# Mutating an antibody Fv against an ABM domain-containing protein

The target was an ABM domain-containing protein from Lactobacillales.

Target sequence: MIIINVLLKVKEEKREEFLVFVEDLVNKSRQDEGALFYDCLESLDTRNQFMIIENWRDQAAIDKHNATDHLKKFLAEIDPYLSADKELKKVEYQG

Starting Fv, numbered sequentially along each chain: VH: QVQLKQSDAELVKPGASVKISCKASGYTFTNYLIHWVKQKPEQGLDWIGYIDPDDGTVKYNEKFKDKVTLTADKSSSTASMHLNSLTSEDSAVYFCKRKYYGGSYWGQGTTLTVSS VL: DILMTQSHKFMSTSVGDRVSITCKASQDIVYFLAWYQQKPGRSPKVLIYSGNIRYTGVPDRFTGSGSGTDFTLTISNVQSEDLTDYFCQQDLKRQKTFGVGTKLELK

All structures and binding effects here were computed, and only experiments could confirm them.

## Round 1: Heavy-chain Y101F, light-chain R94G

With heavy-chain Y101F and light-chain R94G, predicted affinity decreased sharply. Tyr101 in CDR-H3 had rested against target Lys72, Lys73 and Ala76. Arg94 in CDR-L3 had formed a salt bridge with target Asp85 and hydrogen bonds to the backbone of Asp79 and Leu82. The variant could not be placed reliably. Losing the arginine side chain was a plausible cause, though the missing tyrosine hydroxyl may also have mattered.

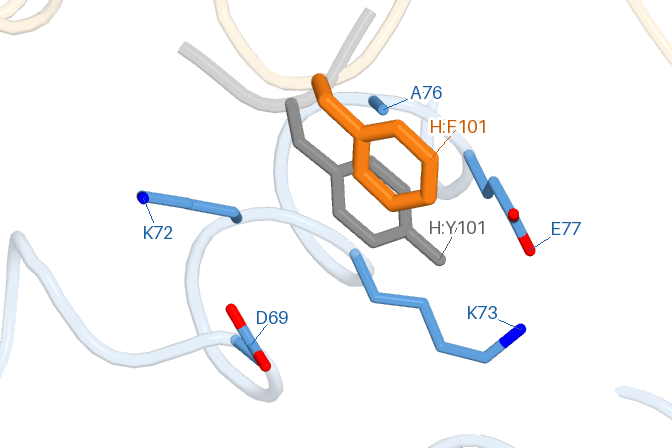
Heavy-chain Y101F near target Lys72, Lys73 and Ala76, with the old side chain gray, the new one orange and target residues blue. Each close-up shows one of several predicted models, with close polar atoms joined by dashes; the description keeps to bonds found in a majority of the models.

## Round 2: Heavy-chain D52E and Y101F

Pairing heavy-chain D52E with Y101F made the modelled interaction much weaker. Asp52 in CDR-H2 had formed salt bridges with target Lys11 and Lys14. Glutamate kept the charge but added length, which may have spoiled that geometry. Without a dependable model of the complex, its effect could not be separated from that of Phe101.

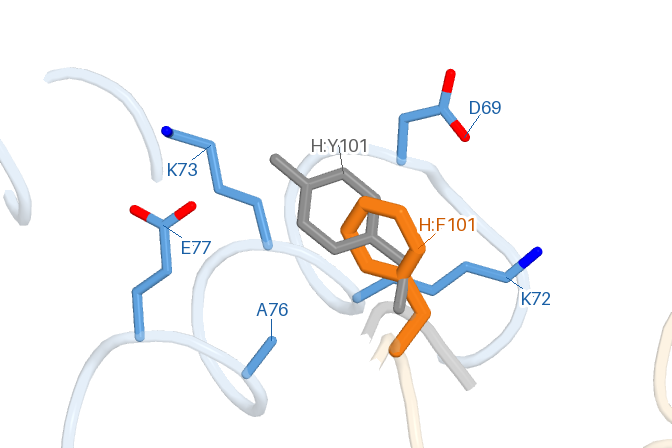
Heavy-chain Y101F beside target Lys72, Lys73, Ala76 and Glu77.

## Round 3: Heavy-chain L33K, light-chain N52I

Heavy-chain L33K plus light-chain N52I had a strongly negative predicted effect. Leu33 in CDR-H1 had lain against target Asp79 and Pro80, while Asn52 in CDR-L2 only grazed target Asp63. The new binding mode was uncertain. Lysine might seem a good partner for Asp79, but it probably suited the nonpolar proline ring less well than leucine did.

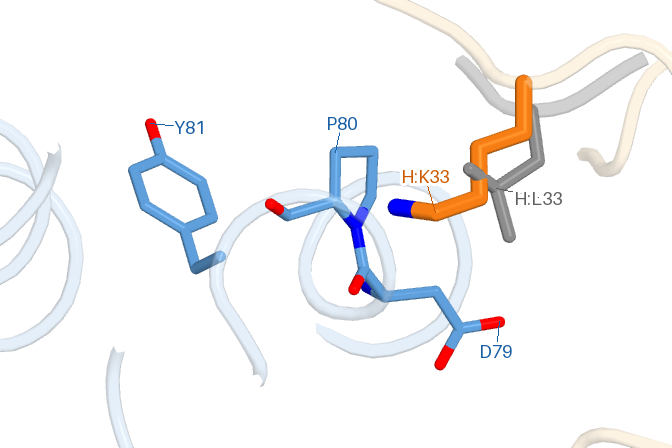
Heavy-chain L33K near target Asp79, Pro80 and Tyr81, with the variant overlaid on the earlier design's pose.

## Round 4: Heavy-chain D52Y and Y101W

The variant with heavy-chain D52Y and Y101W was expected to be a far weaker binder. Tyrosine removed the charge that had paired with target Lys11 and Lys14, and tryptophan added bulk beside Lys72 and Lys73. No trustworthy complex emerged, so the lost salt bridges were only a likely explanation.

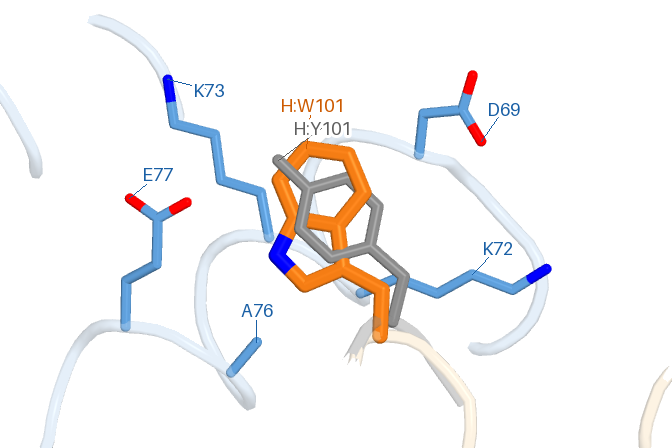
Heavy-chain Y101W with target Asp69, Lys72, Lys73 and Ala76.

## Round 5: Heavy-chain D52G and D55K

After heavy-chain D52G and D55K, the modelled interface deteriorated badly. Both CDR-H2 aspartates had paired with target Lys11, although Asp55 also sat near the like-charged Glu13. The variant's placement was unreliable, but removing these acids and adding a lysine beside the target's own lysines probably outweighed any relief near Glu13.

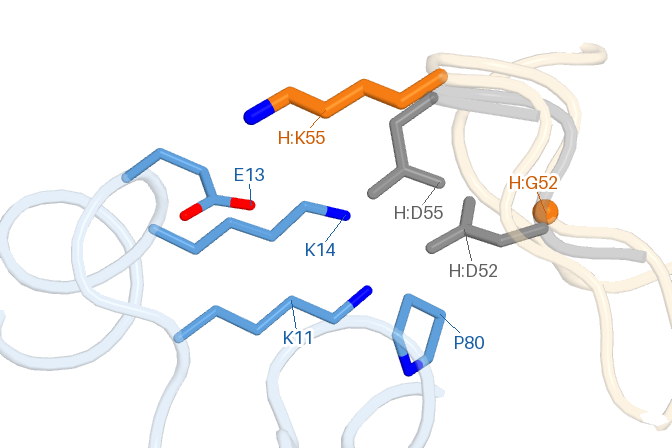
Heavy-chain D55K and D52G near target Lys11, Glu13 and Lys14, with the variant superimposed on the earlier design's pose.

## Round 6: Light-chain I53F and R94N

Light-chain I53F and R94N decreased predicted affinity. In CDR-L2, Phe53 kept the isoleucine's contacts with target Asn66 and Ala67 and also reached Asp63. Asn94 hydrogen-bonded to target Asp79 but lost the Asp85 salt bridge and the contacts with Leu82 and Ala84. Light-chain Phe32 also lost touch with target Lys86. Asparagine, short and neutral, seemed unable to span this loop as arginine had.

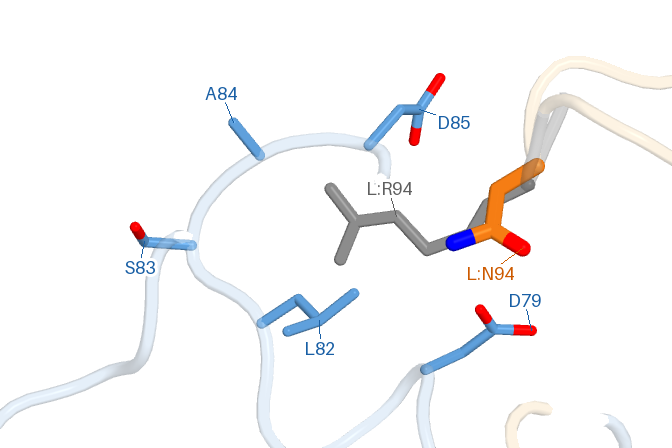
Light-chain R94N among target Asp79, Leu82, Ala84 and Asp85.

## Round 7: Light-chain Y31S and R94Y

The predicted effect of light-chain Y31S with R94Y was strongly negative. Tyr31 in CDR-L1 had touched and hydrogen-bonded to target Asn66, and Tyr94 offered no charge for target Asp85. The new contacts could not be established. Every variant lacking Arg94 had now fared worse, suggesting that it mattered, though each carried a second mutation.

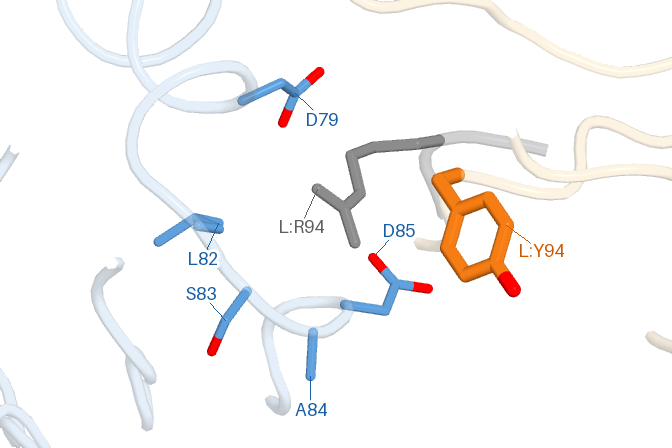
Light-chain R94Y next to target Asp79, Leu82 and Asp85.

## Round 8: Heavy-chain N31K, light-chain V30F

Heavy-chain N31K and light-chain V30F made the modelled interaction stronger. Lys31 in CDR-H1, like the asparagine before it, only brushed target Glu77 and Pro80. In CDR-L1, Phe30 extended the valine's contacts with target Leu88 and Lys90 to include Lys89. A ring covering more of this strand, including the lysines' hydrocarbon stems, could explain the gain, though neither mutation was tested alone. Both entered the working design.

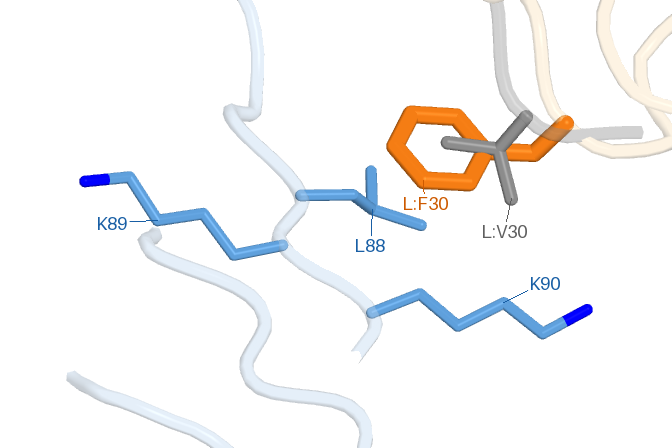
Light-chain V30F against target Leu88, Lys89 and Lys90.

## Round 9: Heavy-chain Y101W, light-chain Y31R

Heavy-chain Y101W with light-chain Y31R left predicted affinity about the same. Trp101 traded target Ala76 for Asp69, keeping the contacts with Lys72 and Lys73 and a hydrogen bond to Glu77 that Tyr101 made in the working design. Arg31 left target Asn66 for Gln59 and a salt bridge with Asp63. The exchanges apparently balanced, and neither was kept.

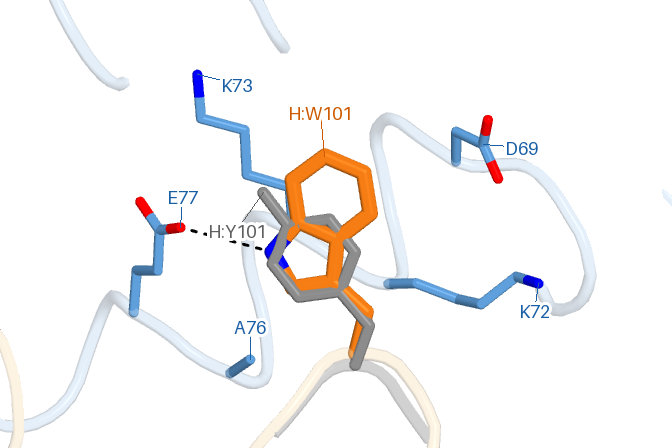
Heavy-chain Y101W alongside target Asp69, Lys72, Lys73 and Glu77.

## Round 10: Heavy-chain K31N, light-chain F30R

Reverting with heavy-chain K31N and adding light-chain F30R made the modelled interaction far weaker. Asn31 had made only marginal contact before, whereas Arg30 replaced the ring on target Leu88 with a positive charge beside Lys89 and Lys90. Repulsion was a reasonable guess, but the complex was too uncertain to show it.

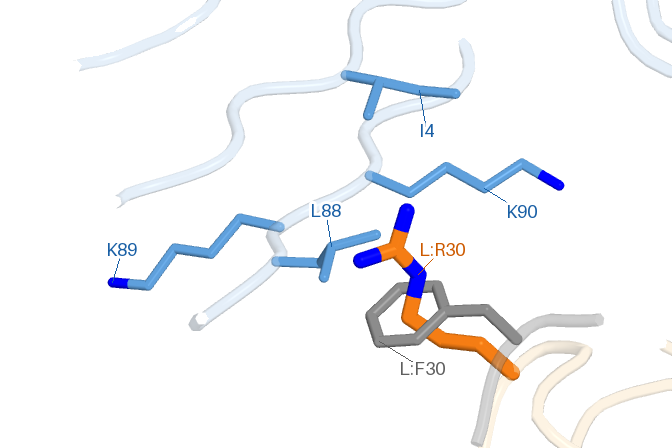
Light-chain F30R near target Leu88, Lys89 and Lys90, with the variant placed on the earlier design's pose.

## Round 11: Heavy-chain Y100E and Y101P

With heavy-chain Y100E and Y101P, the modelled interface improved. Position 100 only skimmed target Ala76 before and after. Pro101 kept Lys72 and Ala76 but gave up Lys73 and the Glu77 hydrogen bond, and light-chain framework Tyr49 lost a hydrogen bond to target Lys72. The contacts did not explain the gain, though proline may have stiffened CDR-H3 in a useful shape. Both mutations were carried forward.

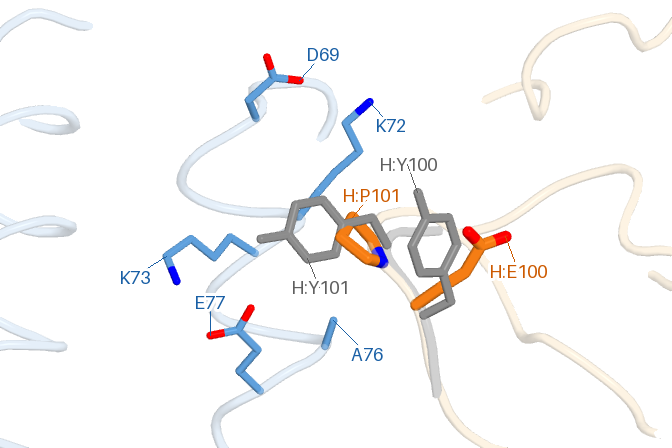
Heavy-chain Y101P and Y100E near target Lys72, Lys73 and Ala76.

## Round 12: Heavy-chain K31Y, light-chain F30W

Predicted affinity fell steeply with heavy-chain K31Y and light-chain F30W. In the working design, Lys31 now formed a salt bridge with target Glu77, despite the nearby Lys73, while Tyr31 hardly met the target. Trp30 kept the strand contacts and added target Ile4, and light-chain Tyr49 regained its bond to Lys72. The lost salt bridge or an oversized ring may have outweighed those additions.

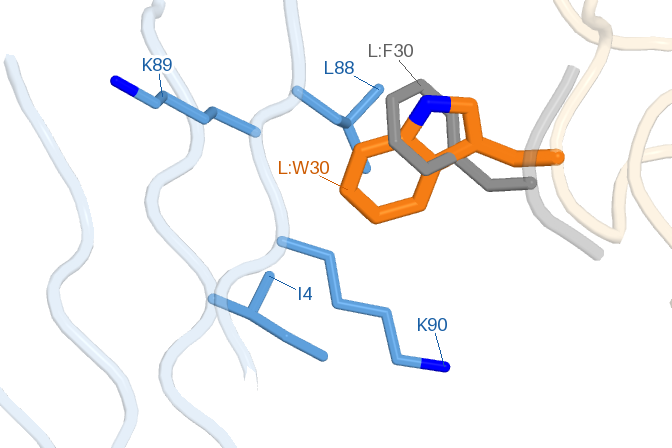
Light-chain F30W with target Ile4, Leu88, Lys89 and Lys90.

## Round 13: Heavy-chain L33Y, light-chain F30D

Heavy-chain L33Y and light-chain F30D were expected to give a much weaker binder. Tyr33 stayed against target Asp79 and Pro80 and gained a hydrogen bond to the Asp79 backbone, while light-chain Arg94 lost its own bond there. Asp30 touched only target Leu88 and formed no salt bridge with the neighboring lysines, suggesting that this site favored nonpolar coverage over charge.

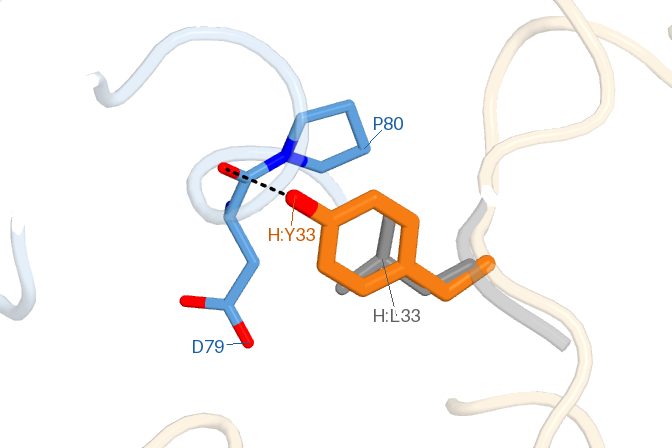
Heavy-chain L33Y beside target Asp79 and Pro80.

## Round 14: Heavy-chain D55G and P101S

The modelled interface deteriorated with heavy-chain D55G and P101S. Gly55 made no lasting contact, forfeiting the salt bridge to target Lys11. Ser101 lost target Ala76 but hydrogen-bonded to the Lys72 backbone, and light-chain Tyr49 again bonded to Lys72. These bonds apparently did not offset the missing charge, the loss of proline's rigidity, or both.

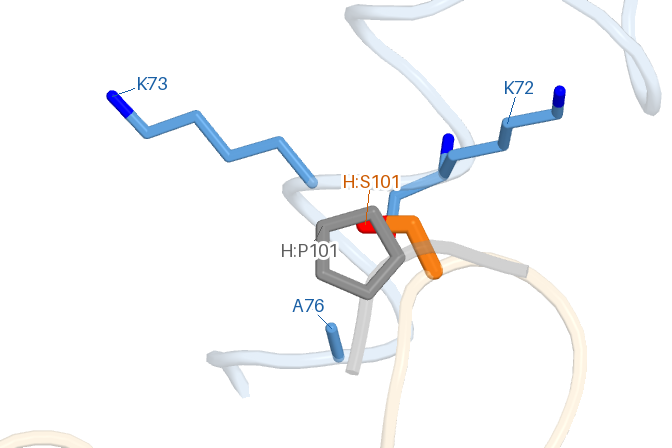
Heavy-chain P101S near target Lys72, Lys73 and Ala76.

## Round 15: Light-chain Y31F and L92Y

Light-chain Y31F together with L92Y increased predicted affinity. Phe31 gave up the hydrogen bond to target Asn66 but stayed against it and reached the nonpolar Leu75. In CDR-L3, Tyr92 kept the leucine's backbone hydrogen bond to target Lys86, lay against Lys86 and Leu88, and hydrogen-bonded to the Leu88 backbone. Broader aromatic packing probably helped, and both mutations joined the working design.

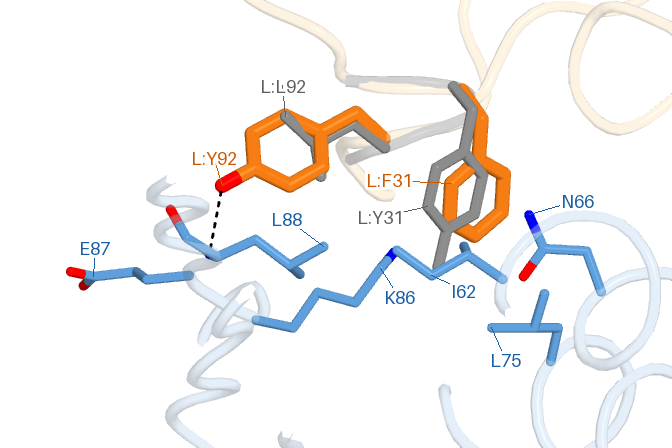
Light-chain Y31F and L92Y among target Asn66, Leu75, Lys86 and Leu88.

## Round 16: Heavy-chain K99M, light-chain F31S

The predicted effect of heavy-chain K99M with light-chain F31S was roughly neutral. Met99 in CDR-H3 still touched target Ala76 but lacked the lysine's salt bridge to Asp79 and hydrogen bond to the Leu75 backbone. Ser31 lost target Leu75 and scarcely reached Asn66. The contacts did not explain why these losses cost so little. Neither mutation was adopted.

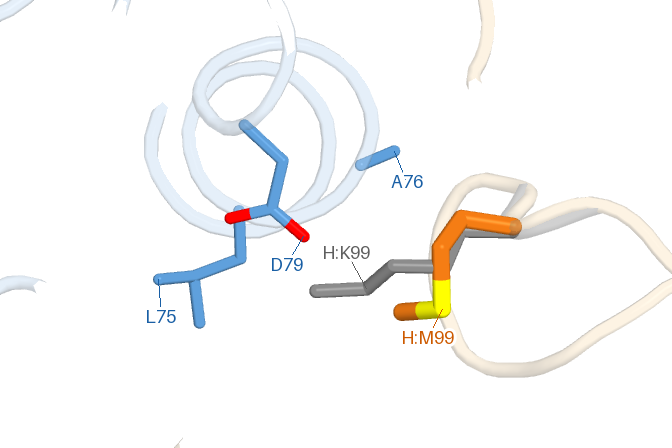
Heavy-chain K99M with target Leu75, Ala76 and Asp79.

## Round 17: Heavy-chain E100S, light-chain Y92I

With heavy-chain E100S and light-chain Y92I, the modelled interaction was essentially unchanged. Ser100, like glutamate, had only glancing contact with target Ala76. Ile92 kept the backbone bond to target Lys86 and the packing against Leu88, but lost the Lys86 packing and the Leu88 hydrogen bond. Neither glutamate nor tyrosine appeared essential, and the working design stayed as it was.

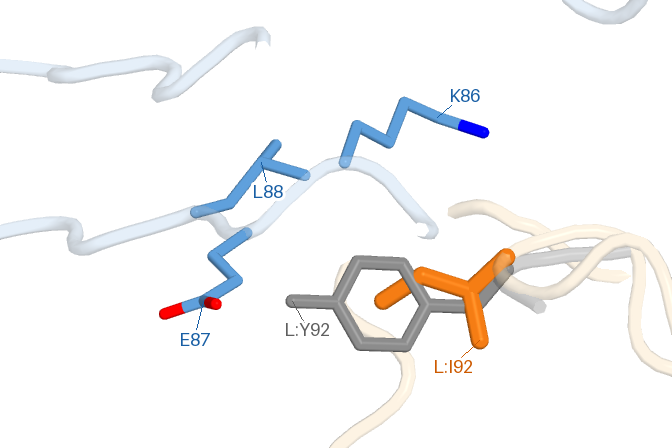
Light-chain Y92I beside target Lys86, Glu87 and Leu88.

## What the predictions favor

The best design came from round 15 and carried heavy-chain N31K, Y100E and Y101P with light-chain V30F, Y31F and L92Y. It was expected to be a far stronger binder than the starting Fv, and its interface was modelled with confidence.

Final sequence: VH: QVQLKQSDAELVKPGASVKISCKASGYTFTKYLIHWVKQKPEQGLDWIGYIDPDDGTVKYNEKFKDKVTLTADKSSSTASMHLNSLTSEDSAVYFCKRKEPGGSYWGQGTTLTVSS VL: DILMTQSHKFMSTSVGDRVSITCKASQDIFFFLAWYQQKPGRSPKVLIYSGNIRYTGVPDRFTGSGSGTDFTLTISNVQSEDLTDYFCQQDYKRQKTFGVGTKLELK

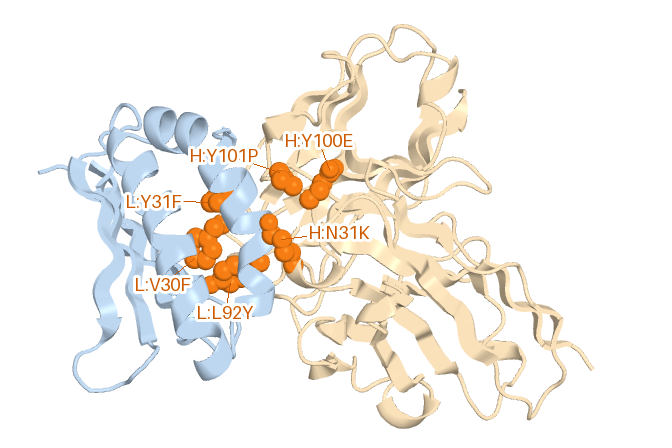
The final complex, with the target pale blue, the binder pale orange and the side chains that differ from the start as orange spheres.

Since mutations came in pairs, preferences at single positions remained inferences. On the heavy chain, the predictions favored aspartates at 52, 54 and 55 facing target Lys11 and Lys14, lysine at 31 near Glu77, leucine at 33 against Pro80, and proline at 101 by Lys72 and Ala76. Heavy-chain Tyr32, which bonded to target Glu77, was never varied.

On the light chain, they favored arginine at 94 for the target's Asp79 to Asp85 stretch, phenylalanine at 30 over Leu88 to Lys90, and tyrosine or isoleucine at 92 against Leu88, supported by the untested Phe32. Light-chain position 31 and heavy-chain positions 99 and 100 looked more tolerant.

The predictions argued against altering heavy-chain Asp52, Asp55 or Leu33, replacing light-chain Arg94, or putting a charge at light-chain position 30. Overall, this target favored complementary charges at its Lys11 and Lys14 patch and at Asp85, with nonpolar coverage around Leu88.